The target is the DNA mimic protein DMP19 C-terminal domain-containing protein from Hymenobacter.

Target sequence: MSRASGLKAPTLPTISATVLNQANTDDWEYLLVFIDAYTSQAEPDMLVNQLFSFPDDACTLILYSELYGQVTNGGFIQMIQNGYGKLVFDNPLAQDLERWGASQLARIIQEAGAIYHTHKSLLERKRTLAEFSALYKEFQYFDPLETRFYEVMDEQTALIRTYVEQHNAQFAHIVQ

Starting antibody Fv, numbered sequentially along each chain: VH: EVQLLESGGGLVQPGGSLRLSCAASGFTEFIESESWVRQAPGKGLEWVSAITILGDITYYADSVKGRFTISRDNSKNTLYLQMNSLRAEDTAVYYCAKARVHRRYWGQGTLVTVSS VL: DIQMTQSPSSLSASVGDRVTITCRASQSVGGRLNWYQQKPGKAPKLLIYARDYKASGVPSRFSGSGSGTDFTLTISSLQPEDFATYYCQQDLLSISLTFGQGTKVEIK

The predicted pose of the binder on its target:
Amino acid sequence: MSRASGLKAPTLPTISATVLNQANTDDWEYLLVFIDAYTSQAEPDMLVNQLFSFPDDACTLILYSELYGQVTNGGFIQMIQNGYGKLVFDNPLAQDLERWGASQLARIIQEAGAIYHTHKSLLERKRTLAEFSALYKEFQYFDPLETRFYEVMDEQTALIRTYVEQHNAQFAHIVQ
Amino acid sequence: EVQLLESGGGLVQPGGSLRLSCAASGFTEFIESESWVRQAPGKGLEWVSAITILGDITYYADSVKGRFTISRDNSKNTLYLQMNSLRAEDTAVYYCAKARVHRRYWGQGTLVTVSS
Amino acid sequence: DIQMTQSPSSLSASVGDRVTITCRASQSVGGRLNWYQQKPGKAPKLLIYARDYKASGVPSRFSGSGSGTDFTLTISSLQPEDFATYYCQQDLLSISLTFGQGTKVEIK
């Protein structure tokens, strides 16, 4: 699933400055204030289809949050087995994060994407929980990338937070 | 604020059925997973079932496979657990749980007692 | 299935004590290990995710460590509100899969 090009800029959501200030000391809490402003407006059964109607920057931020949650819980294998491979690797997430200044993360995502595309049919095959657990022993190509992800993820998330903070008018209308 | 509220627990005879519900309020749809976890009286936590948010993929603990069915109604923002062929060992408080990035959300639990 | 074994099953400690709880997985889980705190009559509360990251609002006295199959939760100076049961948990598919049997921390 890919972003449609040429769409008009969507209406930005409104965020309380008080809520944002309360999240100021935690990078993920800060980012989630913006993400929640978009996702709370989506219809529950249409959220994935509505993702690409959001502004490009919001889509990138939401996709990063999904990648982070999946990789820190079960690595790239889990992310792909849960159906997020296409969303993460077939959209310009890495390119956008590079532009935002998160270059190390962008490179990791690009390298993981190459592995994903090379082994796509194997990695996307439906599996029982036992077969899925076994895949971790049998498919280790992501292990060096996951090690690198854990080494840089705090710093890279802070760079992403800095971009959003410095460009917050592109993500939301912040009101007192 | 996200809140989860389980309901549908109660007393049921062995072999009976119950459907548990987990209603979410303040819900944000990009939740990485939704699951049921149970805790027998005086015992530890036991995972029961999970459903992925993007896909139609469901997972079950061996102890409940074939008897329990997890499902979701997105129009009602509600997670379900259909429990059939209930056994005494299914007696527990049942929690629904949702994961989002580093956040973990839990309901208050609903008690299921399976007794003759 | 991956088995998670906690040690000890229970311990008694005084306010101010350093408490260490260990968790062993039957096979490597990498860094995919969480720690939960549960007080009687309450739902579990996430303390530590991804081996050593503190959840939001968790006091600095809590820390996680470990690798592969052996993981540790440390409470550097036990406080009255820390008397609870603690669970380690292997987190695959972003779901709460396999839990340890729990460690009850009681007042001495």

Every structure and every effect on binding described here comes from computation, not experiment.

## Variant 1: CDR-H2, H3 and L3

In silico, heavy-chain L54R and R104Y with light-chain S94A should lower affinity relative to the starting design, which remains the current lead. Beforehand, heavy-chain Leu54 rests against target Val48 and Tyr84, heavy-chain Arg104 grazes target Asn73, and light-chain Ser94 hydrogen-bonds to target Gln78. The variant cannot be placed reliably, so its contacts are unknown. A charge on a hydrophobic patch may be costly, but the three effects cannot be separated.

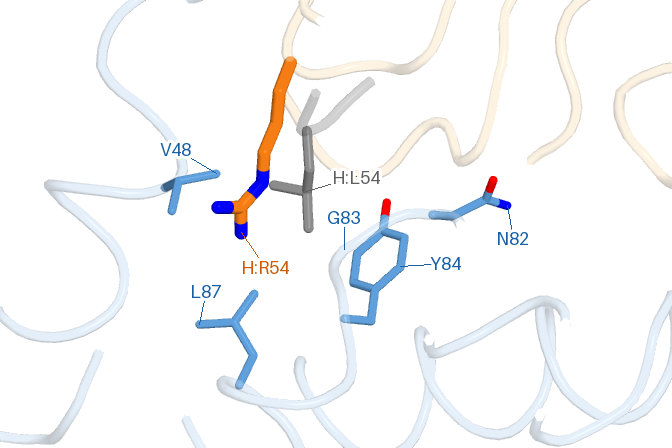
Heavy-chain L54R laid onto the earlier pose near target Val48 and Tyr84, with the old side chain gray, the new one orange and target residues blue. Here and below, any dashes link polar atoms that lie close in one sampled model; a bond that most other predictions lack is treated as absent in the text.

## Variant 2: CDR-L1

Here light-chain R32L raises predicted binding, and the variant becomes the current lead. The arginine lies against target Asn73 and Gly74. In a shifted pose, the leucine meets target Tyr150 and forms a backbone-to-backbone hydrogen bond with target Thr72, while the light-chain Gly31 backbone bonds to target Tyr150. A nonpolar side chain plausibly suits this aromatic neighbor, although some heavy-chain contacts are lost.

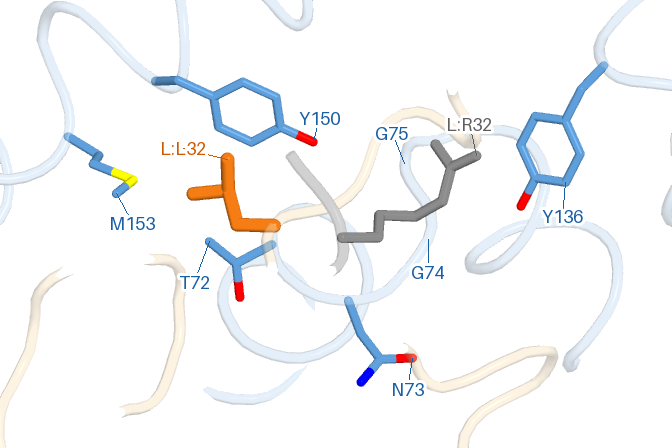
Light-chain R32L with target Thr72, Asn73, Gly74 and Tyr150.

## Variant 3: CDR-H2, H3 and L1

The complex between the target and the variant with heavy-chain Y59E and R100H and light-chain V29I is predicted to be far less tight than the current lead's. In the lead, heavy-chain Tyr59 touches target Leu129, heavy-chain Arg100 forms a salt bridge with target Glu66, and light-chain Val29 meets target Tyr136. No dependable pose emerges after the edits. Removing a positive charge and adding a negative one may suit this acidic target poorly.

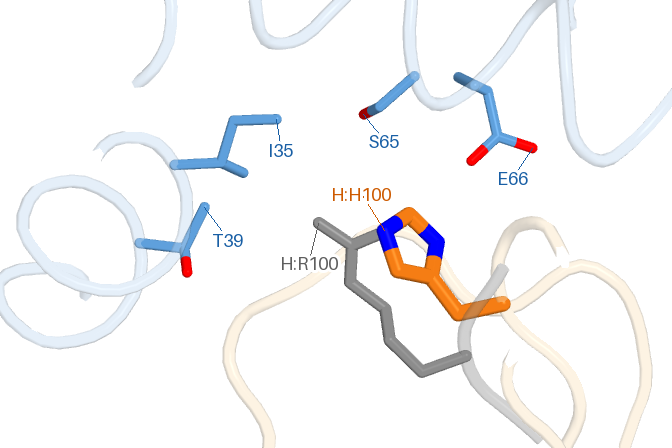
Heavy-chain R100H with target Ile35, Thr39 and Glu66.

## Variant 4: CDR-L1

Carrying light-chain L32I, the binder forms a weaker modelled interaction than the current lead does. Isoleucine still reaches target Tyr150 and touches target Thr72 and Asn73, but the backbone bond to Thr72 disappears, as does the bond from light-chain Gly31 to target Tyr150. Branching closer to the backbone may make isoleucine a poorer fit despite its similar hydrophobicity. Leucine stays.

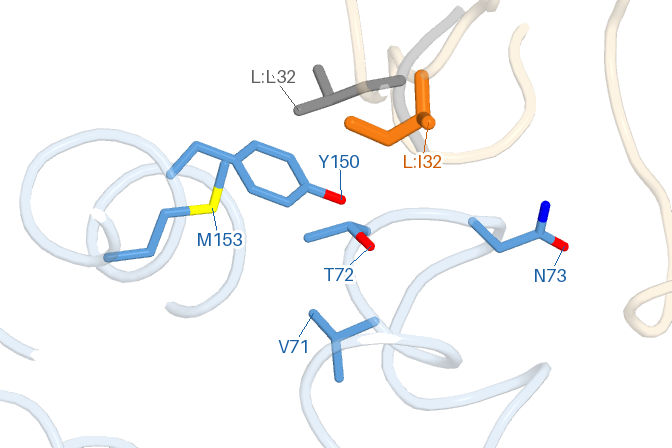
Light-chain L32I with target Thr72, Asn73 and Tyr150.

## Variant 5: CDR-H1

Heavy-chain E32K is a large predicted loss for binding. The glutamate sits near target Glu66, so reversing its charge might seem to turn repulsion into attraction. Yet the variant has no trustworthy pose, and the old contacts do not explain the result.

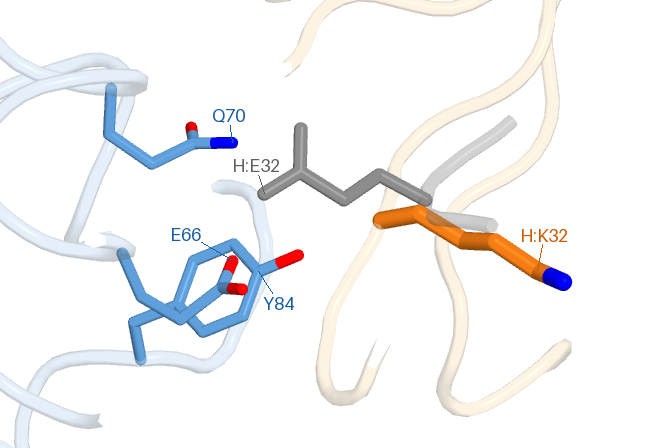
Heavy-chain E32K with target Glu66, Gln70 and Tyr84.

## Variant 6: CDR-L3

Following light-chain D91S, the binder is expected to hold the target more weakly than the current lead. The aspartate touches and hydrogen-bonds to target Asn73, whereas serine bonds to that residue's backbone. The pose shifts, and light-chain hydrogen bonds to target Thr72, Tyr150 and Asp154 are lost, which may outweigh the new heavy-chain contacts.

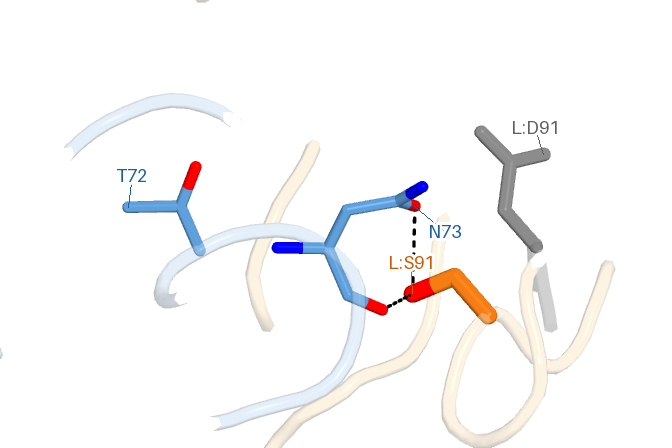
Light-chain D91S with target Thr72 and Asn73.

## Variant 7: CDR-H1

In silico, heavy-chain E32I should lower affinity relative to the current lead. Isoleucine removes the negative charge beside target Glu66 and leans on target Asn82. However, the binder moves and loses its light-chain backbone bonds to target Thr72 and Tyr150, so local relief may come at a cost elsewhere.

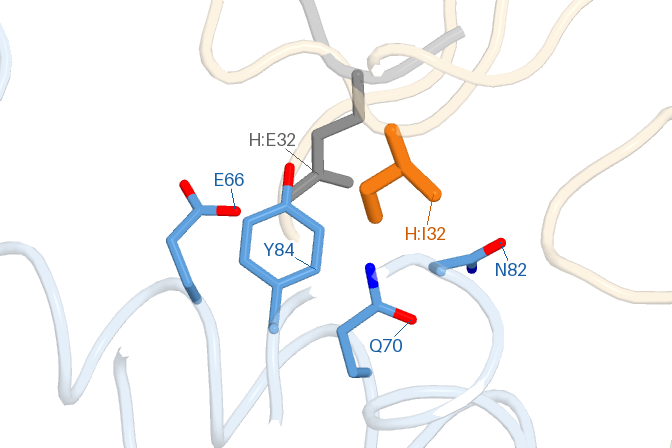
Heavy-chain E32I with target Glu66 and Asn82.

## Variant 8: CDR-H3, L1 and L2

Here heavy-chain H102Y with light-chain G31I and Y53H raises computed binding, and all three edits enter the current lead. Heavy-chain His102 only brushes target Tyr68, whereas tyrosine lies against target Trp28 and hydrogen-bonds to target Glu29. Light-chain Ile31 replaces glycine's backbone bond to target Tyr150 with packing. Light-chain His53 preserves the contact with target Met153 and the hydrogen bond to target Asp154. Added packing against aromatic rings may explain the gain, but the pose also shifts and no edit is isolated.

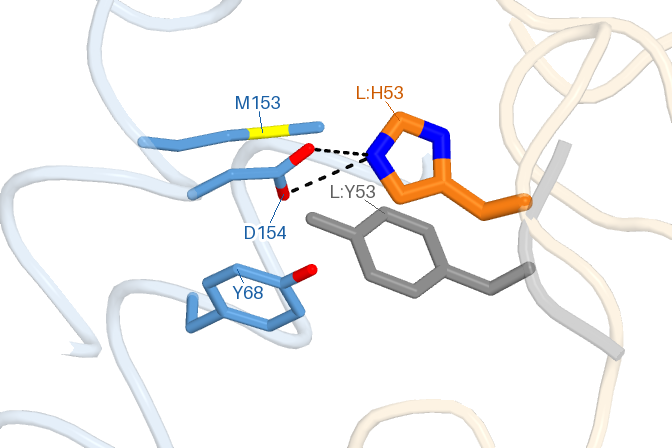
Light-chain Y53H with target Tyr68, Met153 and Asp154.

## Variant 9: CDR-H1

The modelled complex between the target and the heavy-chain E32N variant is about as tight as the current lead's, so the lead stands. The glutamate now rests against target Gly69 and Gln70, which the shorter asparagine only skims. Hydrogen bonds around target Asn73 are both gained and lost, perhaps cancelling out.

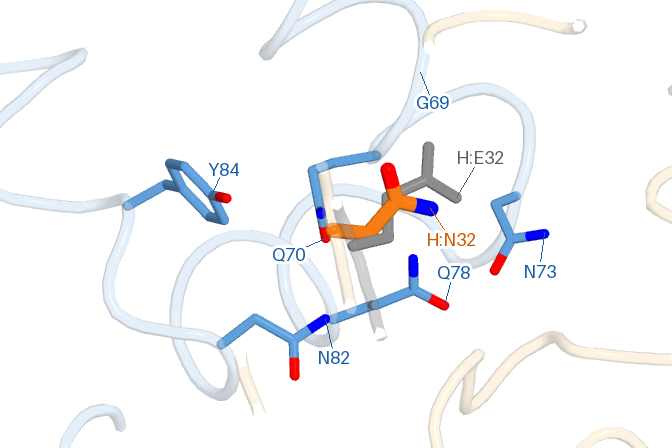
Heavy-chain E32N with target Gly69, Gln70 and Asn73.

## Variant 10: CDR-H1

Carrying heavy-chain E32S, the binder forms a predicted interaction that roughly matches that of the current lead. Serine gives up the contacts with target Gly69 and Gln70 and scarcely reaches target Tyr84. The glutamate stays, though it seems to contribute little on balance.

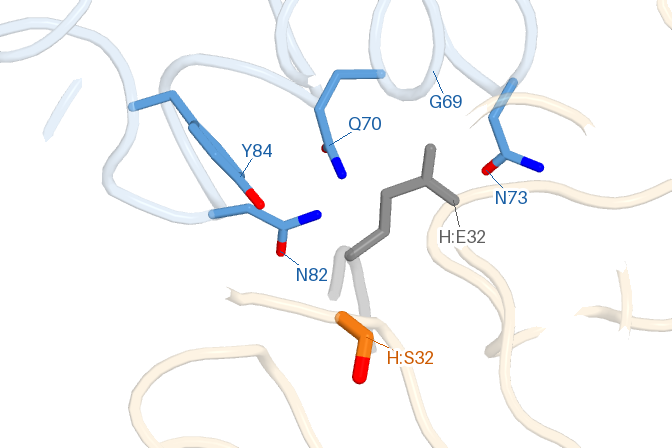
Heavy-chain E32S with target Gly69, Gln70 and Tyr84.

## Variant 11: CDR-H2

Heavy-chain Y59W is essentially binding-neutral in the prediction and is not kept. Tyrosine contacts target Leu129 and Phe132. Tryptophan keeps Leu129, exchanges Phe132 for target Thr128 and hydrogen-bonds to the backbone of target Arg127. The larger ring appears to redistribute contacts without a net benefit.

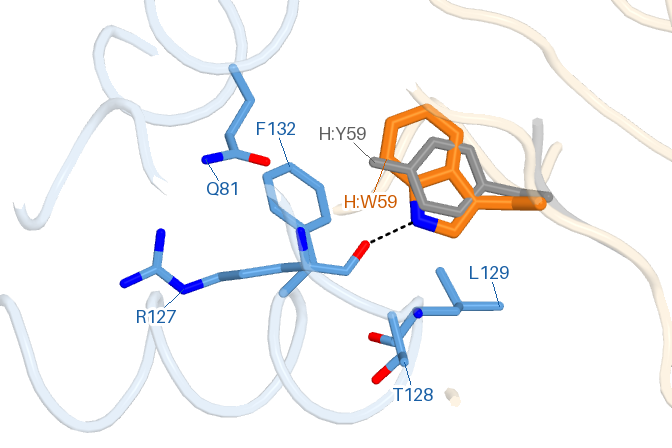
Heavy-chain Y59W with target Arg127, Thr128, Leu129 and Phe132.

## Variant 12: CDR-H3, L2 and L3

Following heavy-chain R104L with light-chain S56T and S94T, the binder is predicted to bind more weakly than the current lead. Heavy-chain Arg104 hydrogen-bonds to target Asn73, while leucine finds no stable partner. Light-chain Thr56 turns a glancing contact with target Glu29 into a hydrogen bond. Light-chain Thr94 bonds through its backbone to target Asn73 and Gln78 but lacks serine's side-chain bond to Gln78. The polar losses may dominate, though no single edit can be blamed.

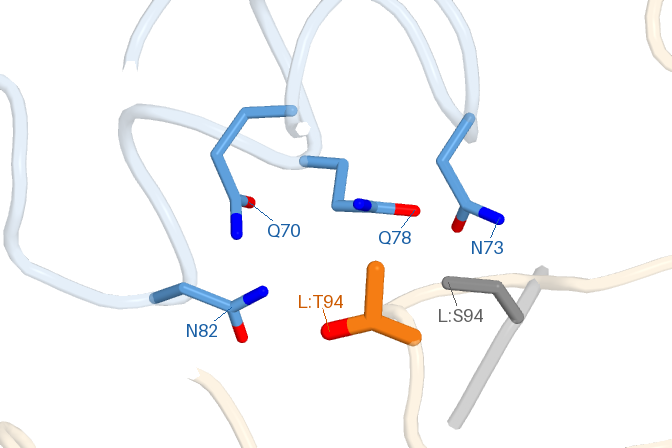
Light-chain S94T near target Asn73 and Gln78, with the old binder laid onto the new pose.

## Variant 13: CDR-H3

In silico, heavy-chain R103F should lower affinity far below that of the current lead. The arginine forms salt bridges with target Glu29 and Asp36 and lies along target Leu32. Phenylalanine cannot pair with either acid, and the variant has no reliable placement, suggesting that this charge helps anchor the interface.

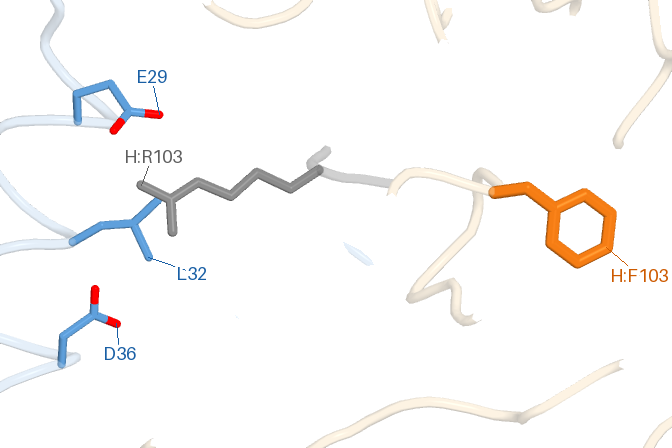
Heavy-chain R103F laid onto the earlier pose, with target Glu29, Leu32 and Asp36.

## Variant 14: CDR-H2

Here heavy-chain I57S raises predicted binding and joins the current lead. Neither side chain makes much contact: isoleucine grazes target Gln81, and serine target Lys126. Nearby, however, heavy-chain Gly55 gains a backbone-to-backbone hydrogen bond with target Asn82. The smaller, polar residue may let the loop settle against the target.

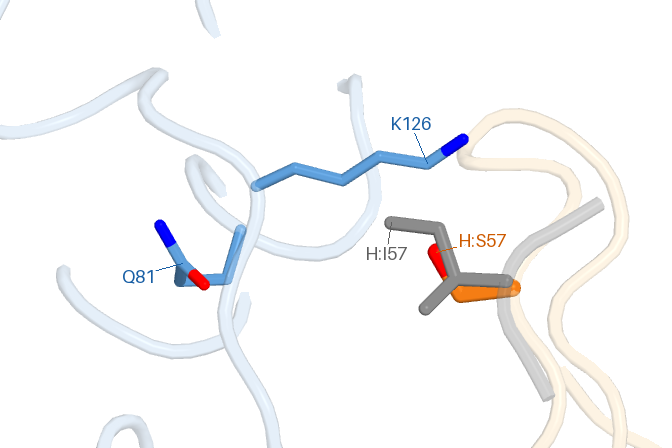
Heavy-chain I57S with target Gln81 and Lys126.

## Variant 15: CDR-L3

The complex between the target and the light-chain I95V variant is computed to be about as tight as the current lead's. Isoleucine lightly touches target Gln78, Leu129 and Phe132, while valine sits against Phe132. Trimming one carbon seems to matter little here, and isoleucine stays.

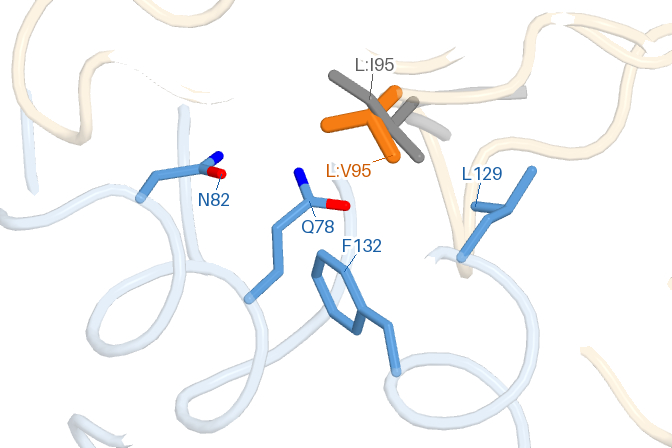
Light-chain I95V with target Gln78, Leu129 and Phe132.

## Variant 16: CDR-H1 and H3

Carrying heavy-chain F30S, E32S and R100S, the binder forms a far weaker predicted interaction than the current lead does. Heavy-chain Phe30 nestles among target Leu47, Val48, Glu66 and Tyr84, whereas serine offers only a hydrogen bond to Glu66. The other two serines make marginal contacts, as heavy-chain Arg100 does in this lead. Since E32S alone is neutral in an earlier lead, the lost aromatic packing or positive charge is the likelier cause.

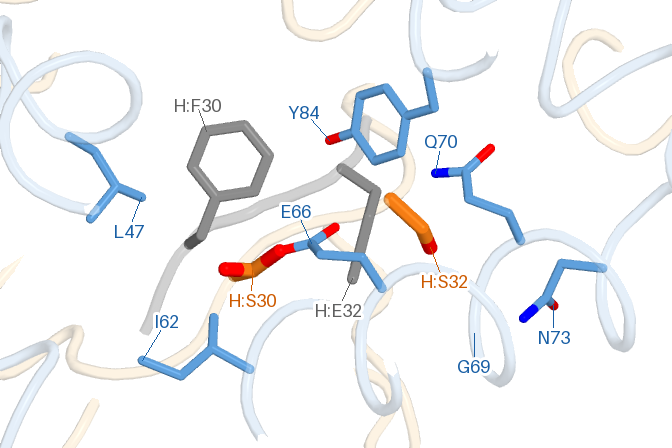
Heavy-chain F30S and E32S with target Leu47, Glu66, Gln70 and Tyr84.

## Variant 17: CDR-H1 and L3

Heavy-chain S33D with light-chain D91S and S94G is a predicted gain for binding over the current lead, and all three edits are kept. Heavy-chain Ser33 has no lasting contact, but aspartate hydrogen-bonds to target Asn82. Light-chain Ser91 bonds to the backbone of target Asn73, replacing a backbone bond to target Gly74. Light-chain Gly94 sheds serine's side-chain bonds but retains the backbone bond to target Gln78. D91S alone is unfavorable in an earlier lead, so its new surroundings may offset or change its effect.

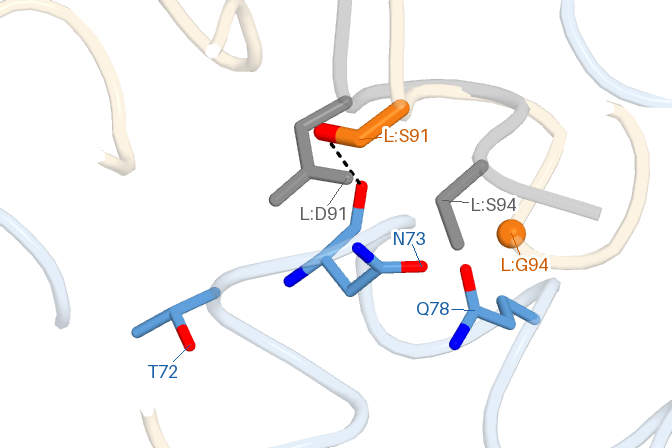
Light-chain D91S and S94G with target Thr72, Asn73 and Gln78.

## The resulting design

Variant 17 is the best overall, with far stronger predicted binding than the start and a confidently modelled interface. It carries heavy-chain S33D, I57S and H102Y, and light-chain G31I, R32L, Y53H, D91S and S94G.

Final sequence: VH: EVQLLESGGGLVQPGGSLRLSCAASGFTEFIEDESWVRQAPGKGLEWVSAITILGDSTYYADSVKGRFTISRDNSKNTLYLQMNSLRAEDTAVYYCAKARVYRRYWGQGTLVTVSS VL: DIQMTQSPSSLSASVGDRVTITCRASQSVGILLNWYQQKPGKAPKLLIYARDHKASGVPSRFSGSGSGTDFTLTISSLQPEDFATYYCQQSLLGISLTFGQGTKVEIK

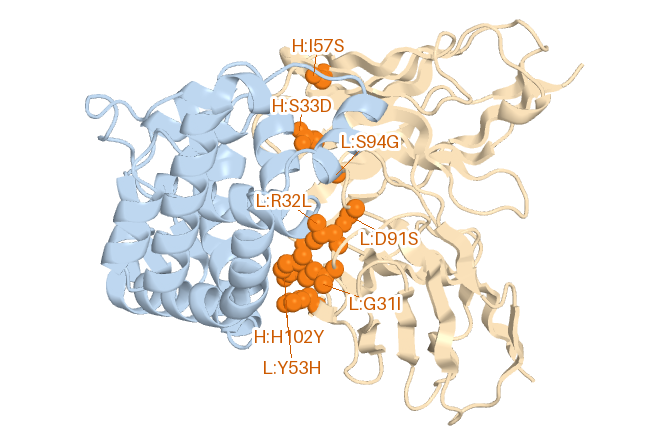
The whole final complex, with the target pale blue, the binder pale orange and side chains that differ from the start as orange spheres.

## What this target wants

On the heavy chain, the predictions favor arginine at 103, facing target Glu29 and Asp36, and serine over isoleucine at 57. Either tyrosine or tryptophan serves at 59 against target Leu129. Combined edits give less direct support for heavy-chain Phe30 on the patch around target Leu47, Arg100 near the target's acids, Tyr102 beside target Trp28, and Asp33 bonding to target Asn82.

On the light chain, they favor nonpolar contact with target Tyr150, with leucine preferred to arginine or isoleucine at 32. Light-chain Ile31, His53 and the small Ser91 and Gly94, which hydrogen-bond to target Asn73 and Gln78, are supported only in combination.

The predictions argue against removing the CDR-H3 arginines or shrinking heavy-chain Phe30, although only Arg103 is tested alone. They also disfavor lysine or isoleucine at heavy-chain 32, where glutamate, asparagine and serine are all tolerated.